Changing a nanobody against a bacterial DUF4326 domain-containing protein

Target sequence: MPQTKVVNVNRDQYDVYIGRGSIWGNPFRIGVDGTRKEVIDKYRIYLENNEKLLYHLQTLRGKRLGCYCKPKDCHGDVIVNTLNNVLGI

Starting nanobody sequence: QVQLQESGGGLVQPGGSLRLSCAASGSISSTATRGWYRQAPGKQRELVAAILSPRVPIYADSVKGRFTISRDNAKNTVYLQMNSLKPEDTAVYYCTAAELRSNIKYWGQGTQVTVSS

The two are predicted to dock like this:
């Protein structure tokens, strides 16, 4: 199974969009809810407590996750790390 | 350091049941992801079931409806109840624990499950 990864929608083909407007989007905004690092940390806690998102997380396994963020860090890195810790071999 | 120990494997006839246990030693968060993987001879290791933090179970399609994962946080133990076993379930079963903050995944040594008439 290929590894799940985050790709930039402007630079690469993707399978699933995870940015704003999707169920995967980060509800925390840089500048309003904290720094980039802080909003990513808030997303981690949000995801860990969102049973519906966690239930659907397996559908992302092995897919290219499209976002505008890369090469900067983003909530997609939280998703990938979660999948790699559970579903990676 | 976390150590995982599987038990409950063995030989069973097709249609039978087994219950695997995986006790963890050391400090592991109650929100850590716990899982079971299996590897048949000559095949790649594959996910069987996992409990995502803290209560979301997921299953491989091949075992849905037959296997049930559960956890007992007081005993720091996860279980895999395997019902309606088939010869294709024959494999070494490994338990895992993963903590998202540390990006570290721990593996047990494995327990053999053999389903044969």

The site is a largely helical surface of the target, running from Arg44 to Gln58 and from Val78 to the terminal Ile89. The binder meets it with all three CDR loops and part of its framework. Residues are numbered sequentially along each chain, not by an antibody scheme. All structures and effects of changes here are computed, not measured. Each mutant is made from the running best and compared with it.

Problem: What happens when the binder's Leu100, in CDR3, changes to Ile?

Solution: The change is predicted to be beneficial and is kept. Leu100 rests against the target's Glu48 and Thr82. Ile100 also reaches Arg44, and its backbone hydrogen bond moves from Asn81 to Glu48. The whole binder shifts, gaining contacts with the target's Glu48 and Glu51 and rearranging those around Val86 and Ile89. The gain may therefore reflect the new seating as much as the branched side chain itself.

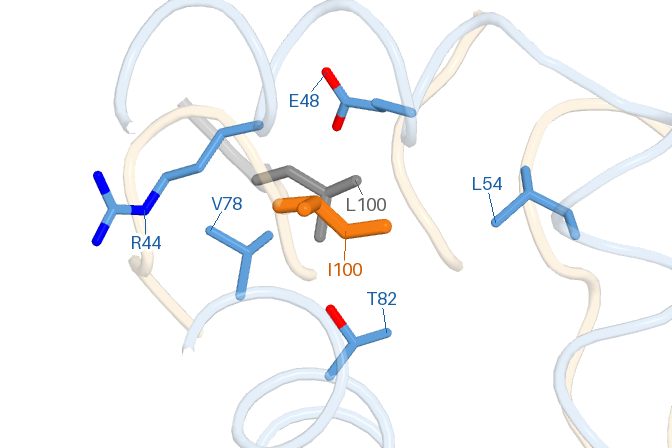
Leu100 to Ile near the target's Arg44, Glu48 and Thr82, with the old binder laid onto the new pose, the old side chain gray, the new one orange and target residues blue. In every panel, a dashed line is a polar contact in that particular model; some don't hold up in repeat predictions, and the text doesn't count them.

Problem: What follows from Thr31 to Val in CDR1 together with Arg101 to Ser in CDR3?

Solution: The pair is predicted to be beneficial, and both changes carry forward. Val31 lies against the target's Glu48, as Thr31 does. Ser101 still touches the target's Ile45, but replaces arginine's salt bridge to Glu48 with side-chain and backbone hydrogen bonds. This mutant cannot show which change matters.

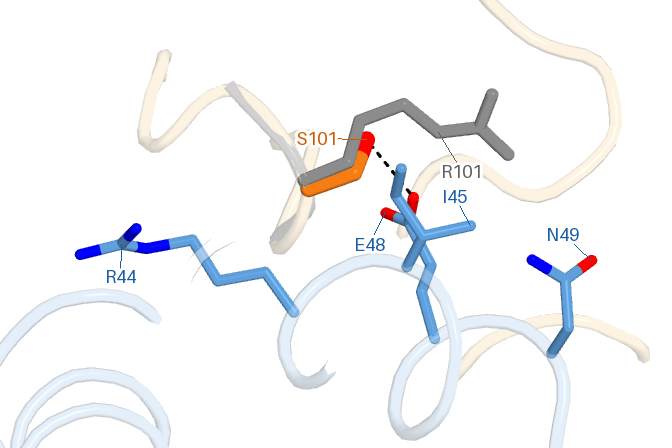
Arg101 to Ser beside the target's Arg44, Ile45 and Glu48.

Problem: How does the binder fare with Pro54 to Asp in CDR2 and Ser101 to Asp?

Solution: The prediction is strongly deleterious, and both are discarded. Pro54 grazes the target's Glu51, and Ser101 hydrogen bonds to Glu48. The mutant cannot be placed reliably on the target. Each aspartate would put negative charge near a glutamate, so repulsion is plausible, though neither can be blamed alone.

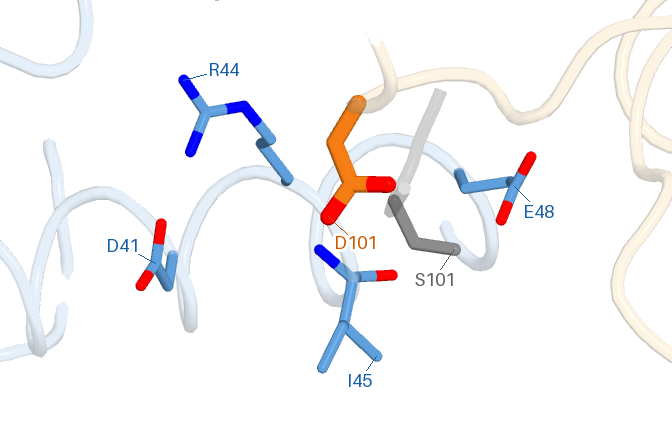
Ser101 to Asp, laid onto the earlier pose, near the target's Asp41, Arg44, Ile45 and Glu48.

Problem: What does Thr33 to Ile do in CDR1?

Solution: It is predicted to be beneficial and joins the running best. Thr33 only brushes the target's Leu87, whereas Ile33 packs against it. A larger, nonpolar side chain probably covers this leucine better. Elsewhere, the binder's Arg55 gains a backbone hydrogen bond to Glu51 and Ile100 gains contact with the target's Arg44 and Leu47, while Val56 leaves the target's Leu54.

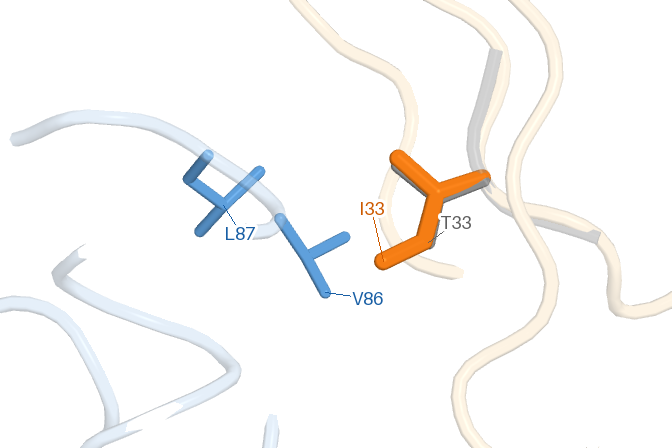
Thr33 to Ile beside the target's Val86 and Leu87.

Problem: What is the effect of Ile58 to Tyr in CDR2 combined with Ile100 to Ser?

Solution: Together they are predicted to be strongly deleterious, so neither stays. Ile58 lies on the target's Gln58 and Leu87, and Ile100 sits among its Arg44, Leu47, Glu48 and Thr82. No dependable pose emerges for the mutant. Serine may leave that nook unfilled, or tyrosine may crowd its neighbors, and the two possibilities cannot be separated.

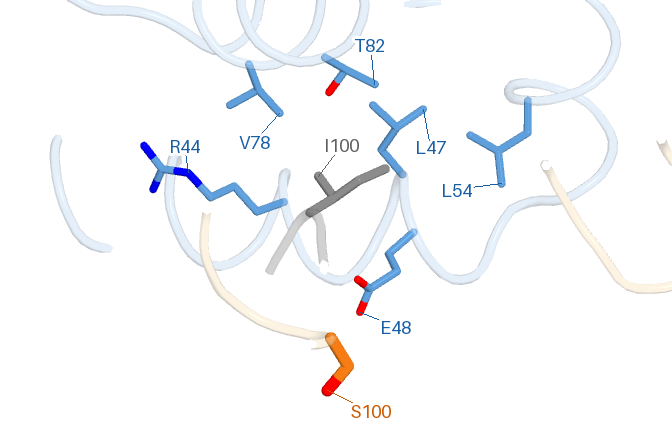
Ile100 to Ser, laid onto the earlier pose, among the target's Arg44, Leu47, Glu48 and Thr82.

Problem: What happens when Ala50, in CDR2, changes to Ile?

Solution: A strongly deleterious effect is predicted, and Ala50 stays. Alanine hardly reaches the target's Leu87, while isoleucine presses against it. However, the binder's framework Tyr37 loses its packing on Leu87 and its hydrogen bond to the backbone of Val86, and Arg55 loses its backbone bond to Glu51. The added bulk seems to push the target's helix end away from Tyr37.

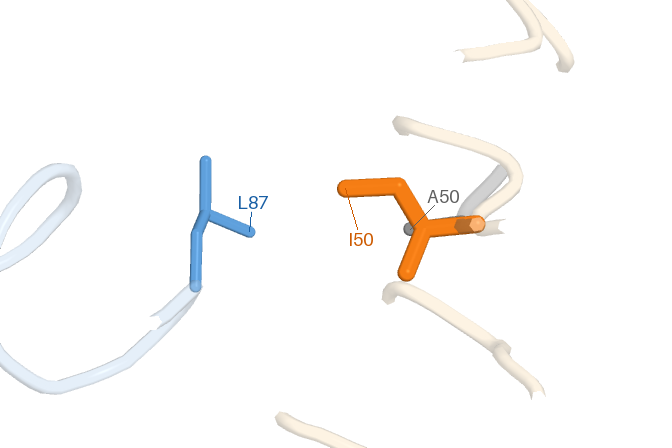
Ala50 to Ile next to the target's Leu87.

Problem: How does Glu99 to Tyr, in CDR3, affect the design?

Solution: This change is predicted to be beneficial and is retained. Both side chains merely skim the target's Glu48, and the binder's Arg55 loses its backbone hydrogen bond to Glu51. The contacts do not explain the gain. An uncharged residue may simply suit this edge of the interface.

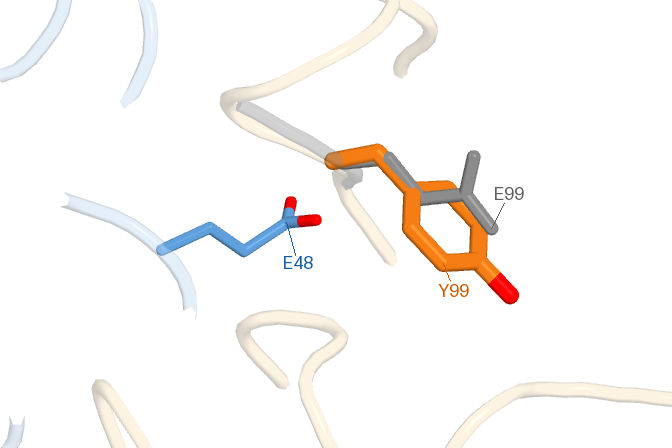
Glu99 to Tyr near the target's Glu48.

Problem: What comes of Ile33 to Leu along with Val56 to Met in CDR2?

Solution: The combination is predicted to be deleterious and is dropped. Ile33 sits firmly on the target's Leu87, but Leu33 makes only glancing contact with Leu54, Val86 and Leu87. Met56 rests on the target's Tyr55, as valine does, and the binder's Ile58 loses Leu87. Looser packing around Leu87 is a possible cause, although either change could be responsible.

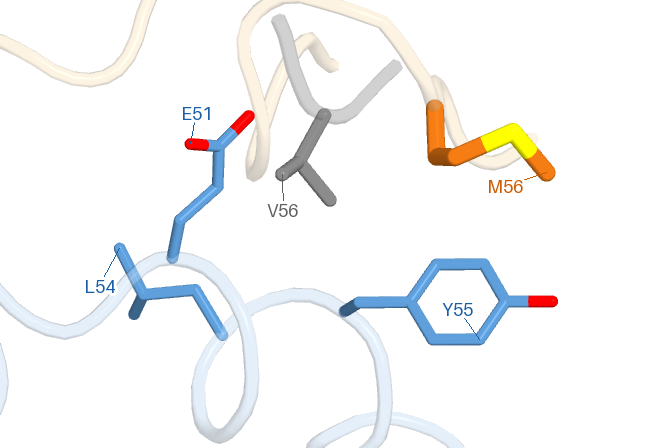
Val56 to Met beside the target's Glu51, Leu54 and Tyr55.

Problem: What does Tyr99 to Lys do?

Solution: Lysine is predicted to be deleterious, so Tyr99 remains. It makes closer contact with the target's Glu48 than tyrosine does, yet forms no salt bridge. Tyrosine now ranks above both an acidic and a basic residue here, so simple charge matching does not account for this position.

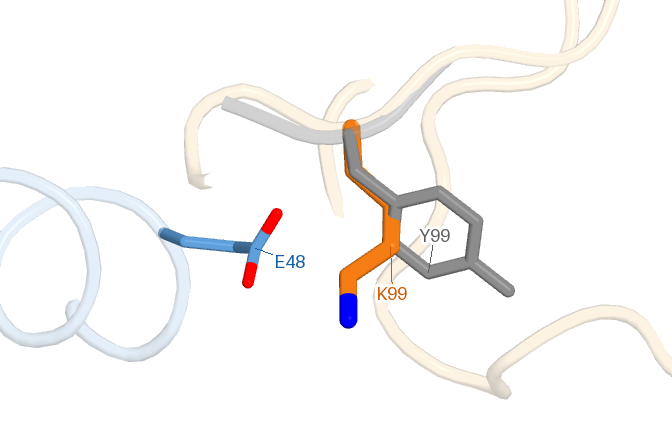
Tyr99 to Lys near the target's Glu48.

Problem: What happens when Val31 changes back to Thr?

Solution: The reversal is predicted to be neutral, and the running best keeps Val31. These similarly shaped side chains both lie against the target's Glu48. In this background, it seems to matter little whether one branch is a methyl or a hydroxyl.

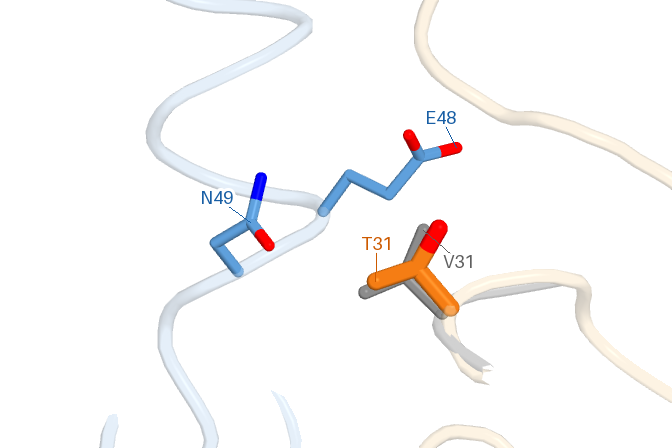
Val31 to Thr beside the target's Glu48 and Asn49.

Problem: How does the design respond to Ile33 to Arg?

Solution: Arginine is predicted to be strongly deleterious and is rejected. Ile33 covers the target's Leu87, while the mutant has no trustworthy pose. A long, charged side chain is probably hard to bury against this nonpolar patch, consistent with isoleucine's advantage over polar threonine.

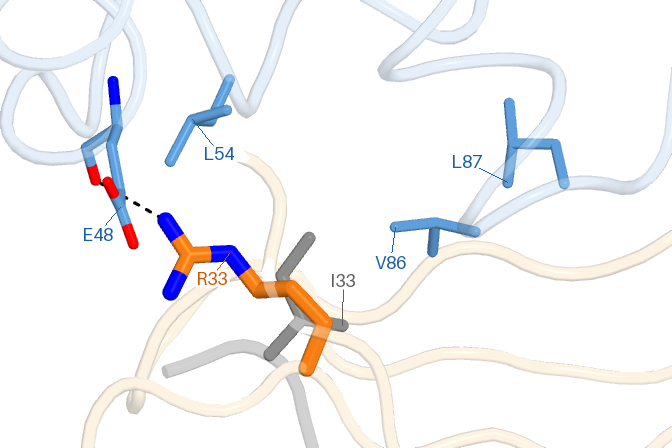
Ile33 to Arg among the target's Glu48, Leu54, Val86 and Leu87.

Problem: What is the effect of Leu52 to Ser in CDR2?

Solution: The predicted effect is deleterious, and Leu52 stays. Leucine spans the target's Leu54 and Leu87, whereas serine only grazes Leu54. The small polar side chain likely leaves these hydrophobic residues poorly covered.

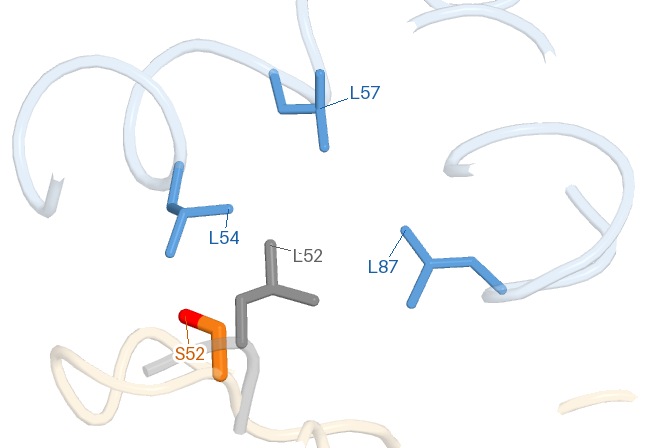
Leu52 to Ser near the target's Leu54, Leu57 and Leu87.

Problem: What follows from Ala50 to Met?

Solution: This mutant is predicted to be strongly deleterious and is set aside. Methionine makes the contact with the target's Leu87 that alanine nearly lacks. As with isoleucine, though, the binder's Tyr37 loses Leu87 and its hydrogen bond to Val86, and here Ile58 also loses Leu87. Even a flexible side chain appears too large for this space.

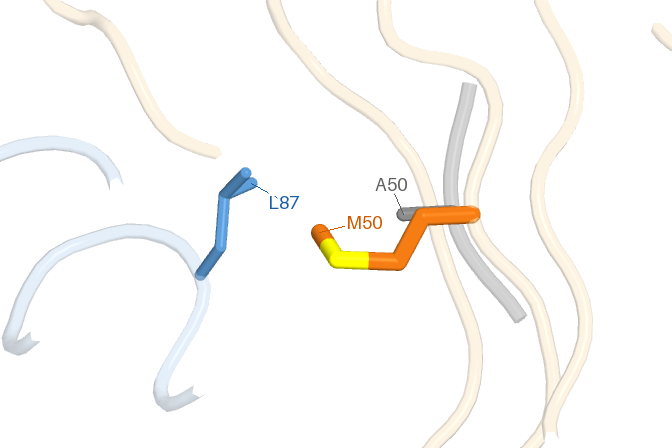
Ala50 to Met next to the target's Leu87.

Problem: What does Ser53 to Thr do in CDR2?

Solution: It is predicted to be neutral and is not adopted. Ser53 hydrogen bonds to the target's Glu51, while Thr53 only brushes Glu48, Glu51 and Leu54. The binder's Leu52 also slips off Leu87. These losses carry no clear cost, which suggests that the serine's hydrogen bond is dispensable.

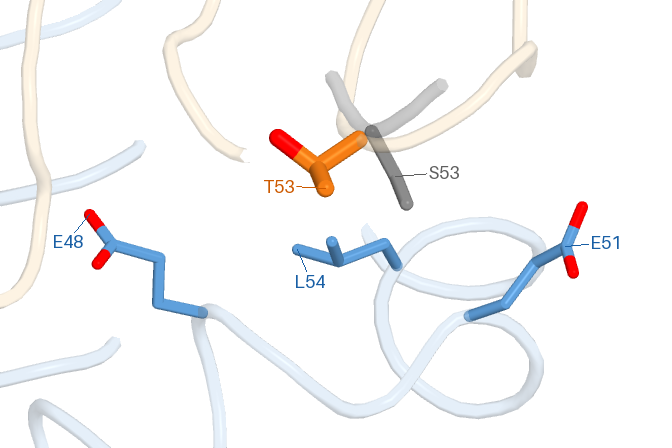
Ser53 to Thr near the target's Glu48, Glu51 and Leu54.

Problem: What happens when Ser101 changes back to Arg?

Solution: The prediction is neutral, so Ser101 remains. Arginine keeps the contact with the target's Ile45 and the backbone hydrogen bond to Glu48, and replaces serine's side-chain bond with a salt bridge. The binder's Arg55 regains its backbone bond to Glu51, while Ile58 loses Leu87. Either way of engaging Glu48 seems adequate. Since reversing position 31 is also neutral, the earlier joint gain cannot be assigned to either change.

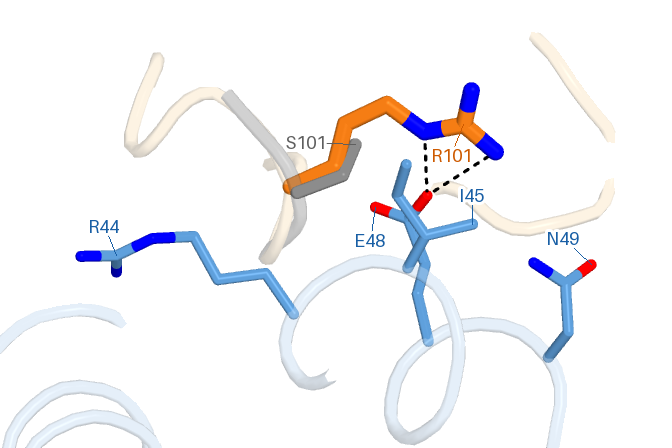
Ser101 to Arg beside the target's Arg44, Ile45 and Glu48.

Problem: How does Ser102 to Thr, in CDR3, affect the design?

Solution: Threonine is predicted to be beneficial and is carried forward. Neither residue makes lasting contact with the target. The binder's Arg55 gains its backbone bond to Glu51 and Ile58 loses Leu87, but the same shifts accompany the neutral Ser101 to Arg. The contacts leave this gain unexplained, though an effect on loop shape is possible.

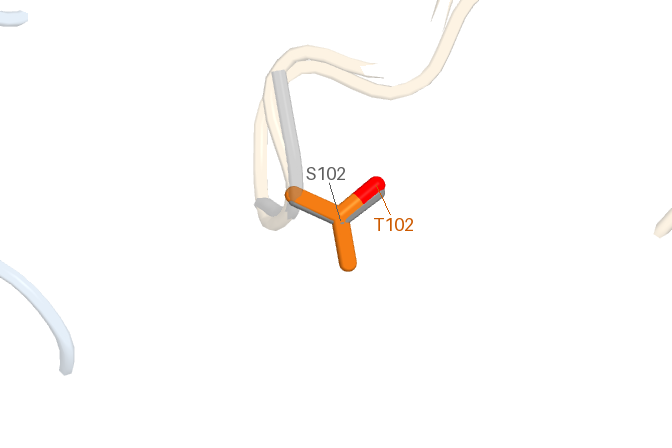
Ser102 to Thr, with no target residue close enough to be drawn.

Problem: What comes of Ile58 to Val?

Solution: The change is predicted to be neutral, and Ile58 stays. Both residues rest on the target's Gln58, so isoleucine's extra carbon appears to add little.

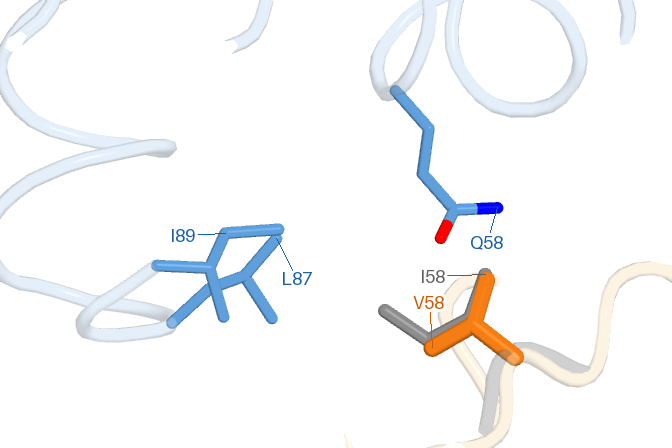
Ile58 to Val near the target's Gln58, Leu87 and Ile89.

The best design overall carries Thr31 to Val, Thr33 to Ile, Glu99 to Tyr, Leu100 to Ile, Arg101 to Ser and Ser102 to Thr. It is predicted to be far better than the starting nanobody, with a confidently modelled interface.

Final sequence: QVQLQESGGGLVQPGGSLRLSCAASGSISSVAIRGWYRQAPGKQRELVAAILSPRVPIYADSVKGRFTISRDNAKNTVYLQMNSLKPEDTAVYYCTAAYISTNIKYWGQGTQVTVSS

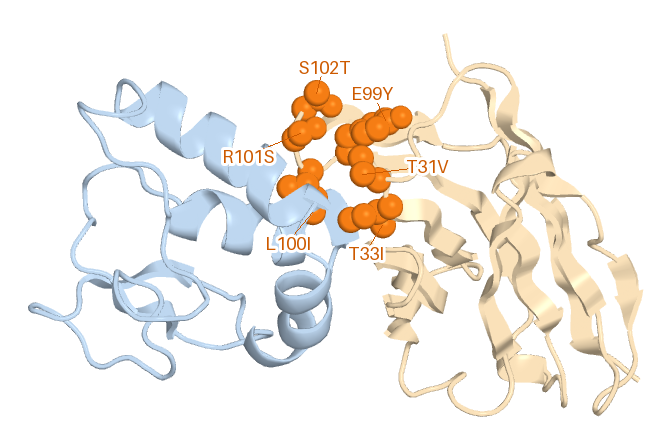
The whole final complex, with the target pale blue, the binder pale orange and side chains that differ from the start as orange spheres.

For this target, the predictions favor well-fitted hydrophobic cover around its Leu54 and Leu87, supplied by the binder's Ile33 and Leu52. They favor a small Ala50, which appears to leave room for Tyr37 to pack on Leu87 and hydrogen bond to the target's backbone. In CDR3 they favor Ile100, lodged among the target's Arg44, Leu47, Glu48 and Thr82, and either Ser or Arg at 101 to engage Glu48. Tyr99 and Thr102 are also preferred, for less clear reasons.

The binder's positions 31, 53 and 58 tolerate the conservative swaps tried. The predictions argue against bulk at 50, arginine at 33, serine at 52, charge at 99 and the pair of aspartates facing the target's Glu48 and Glu51. Added contact is not favored when it displaces the contacts around it.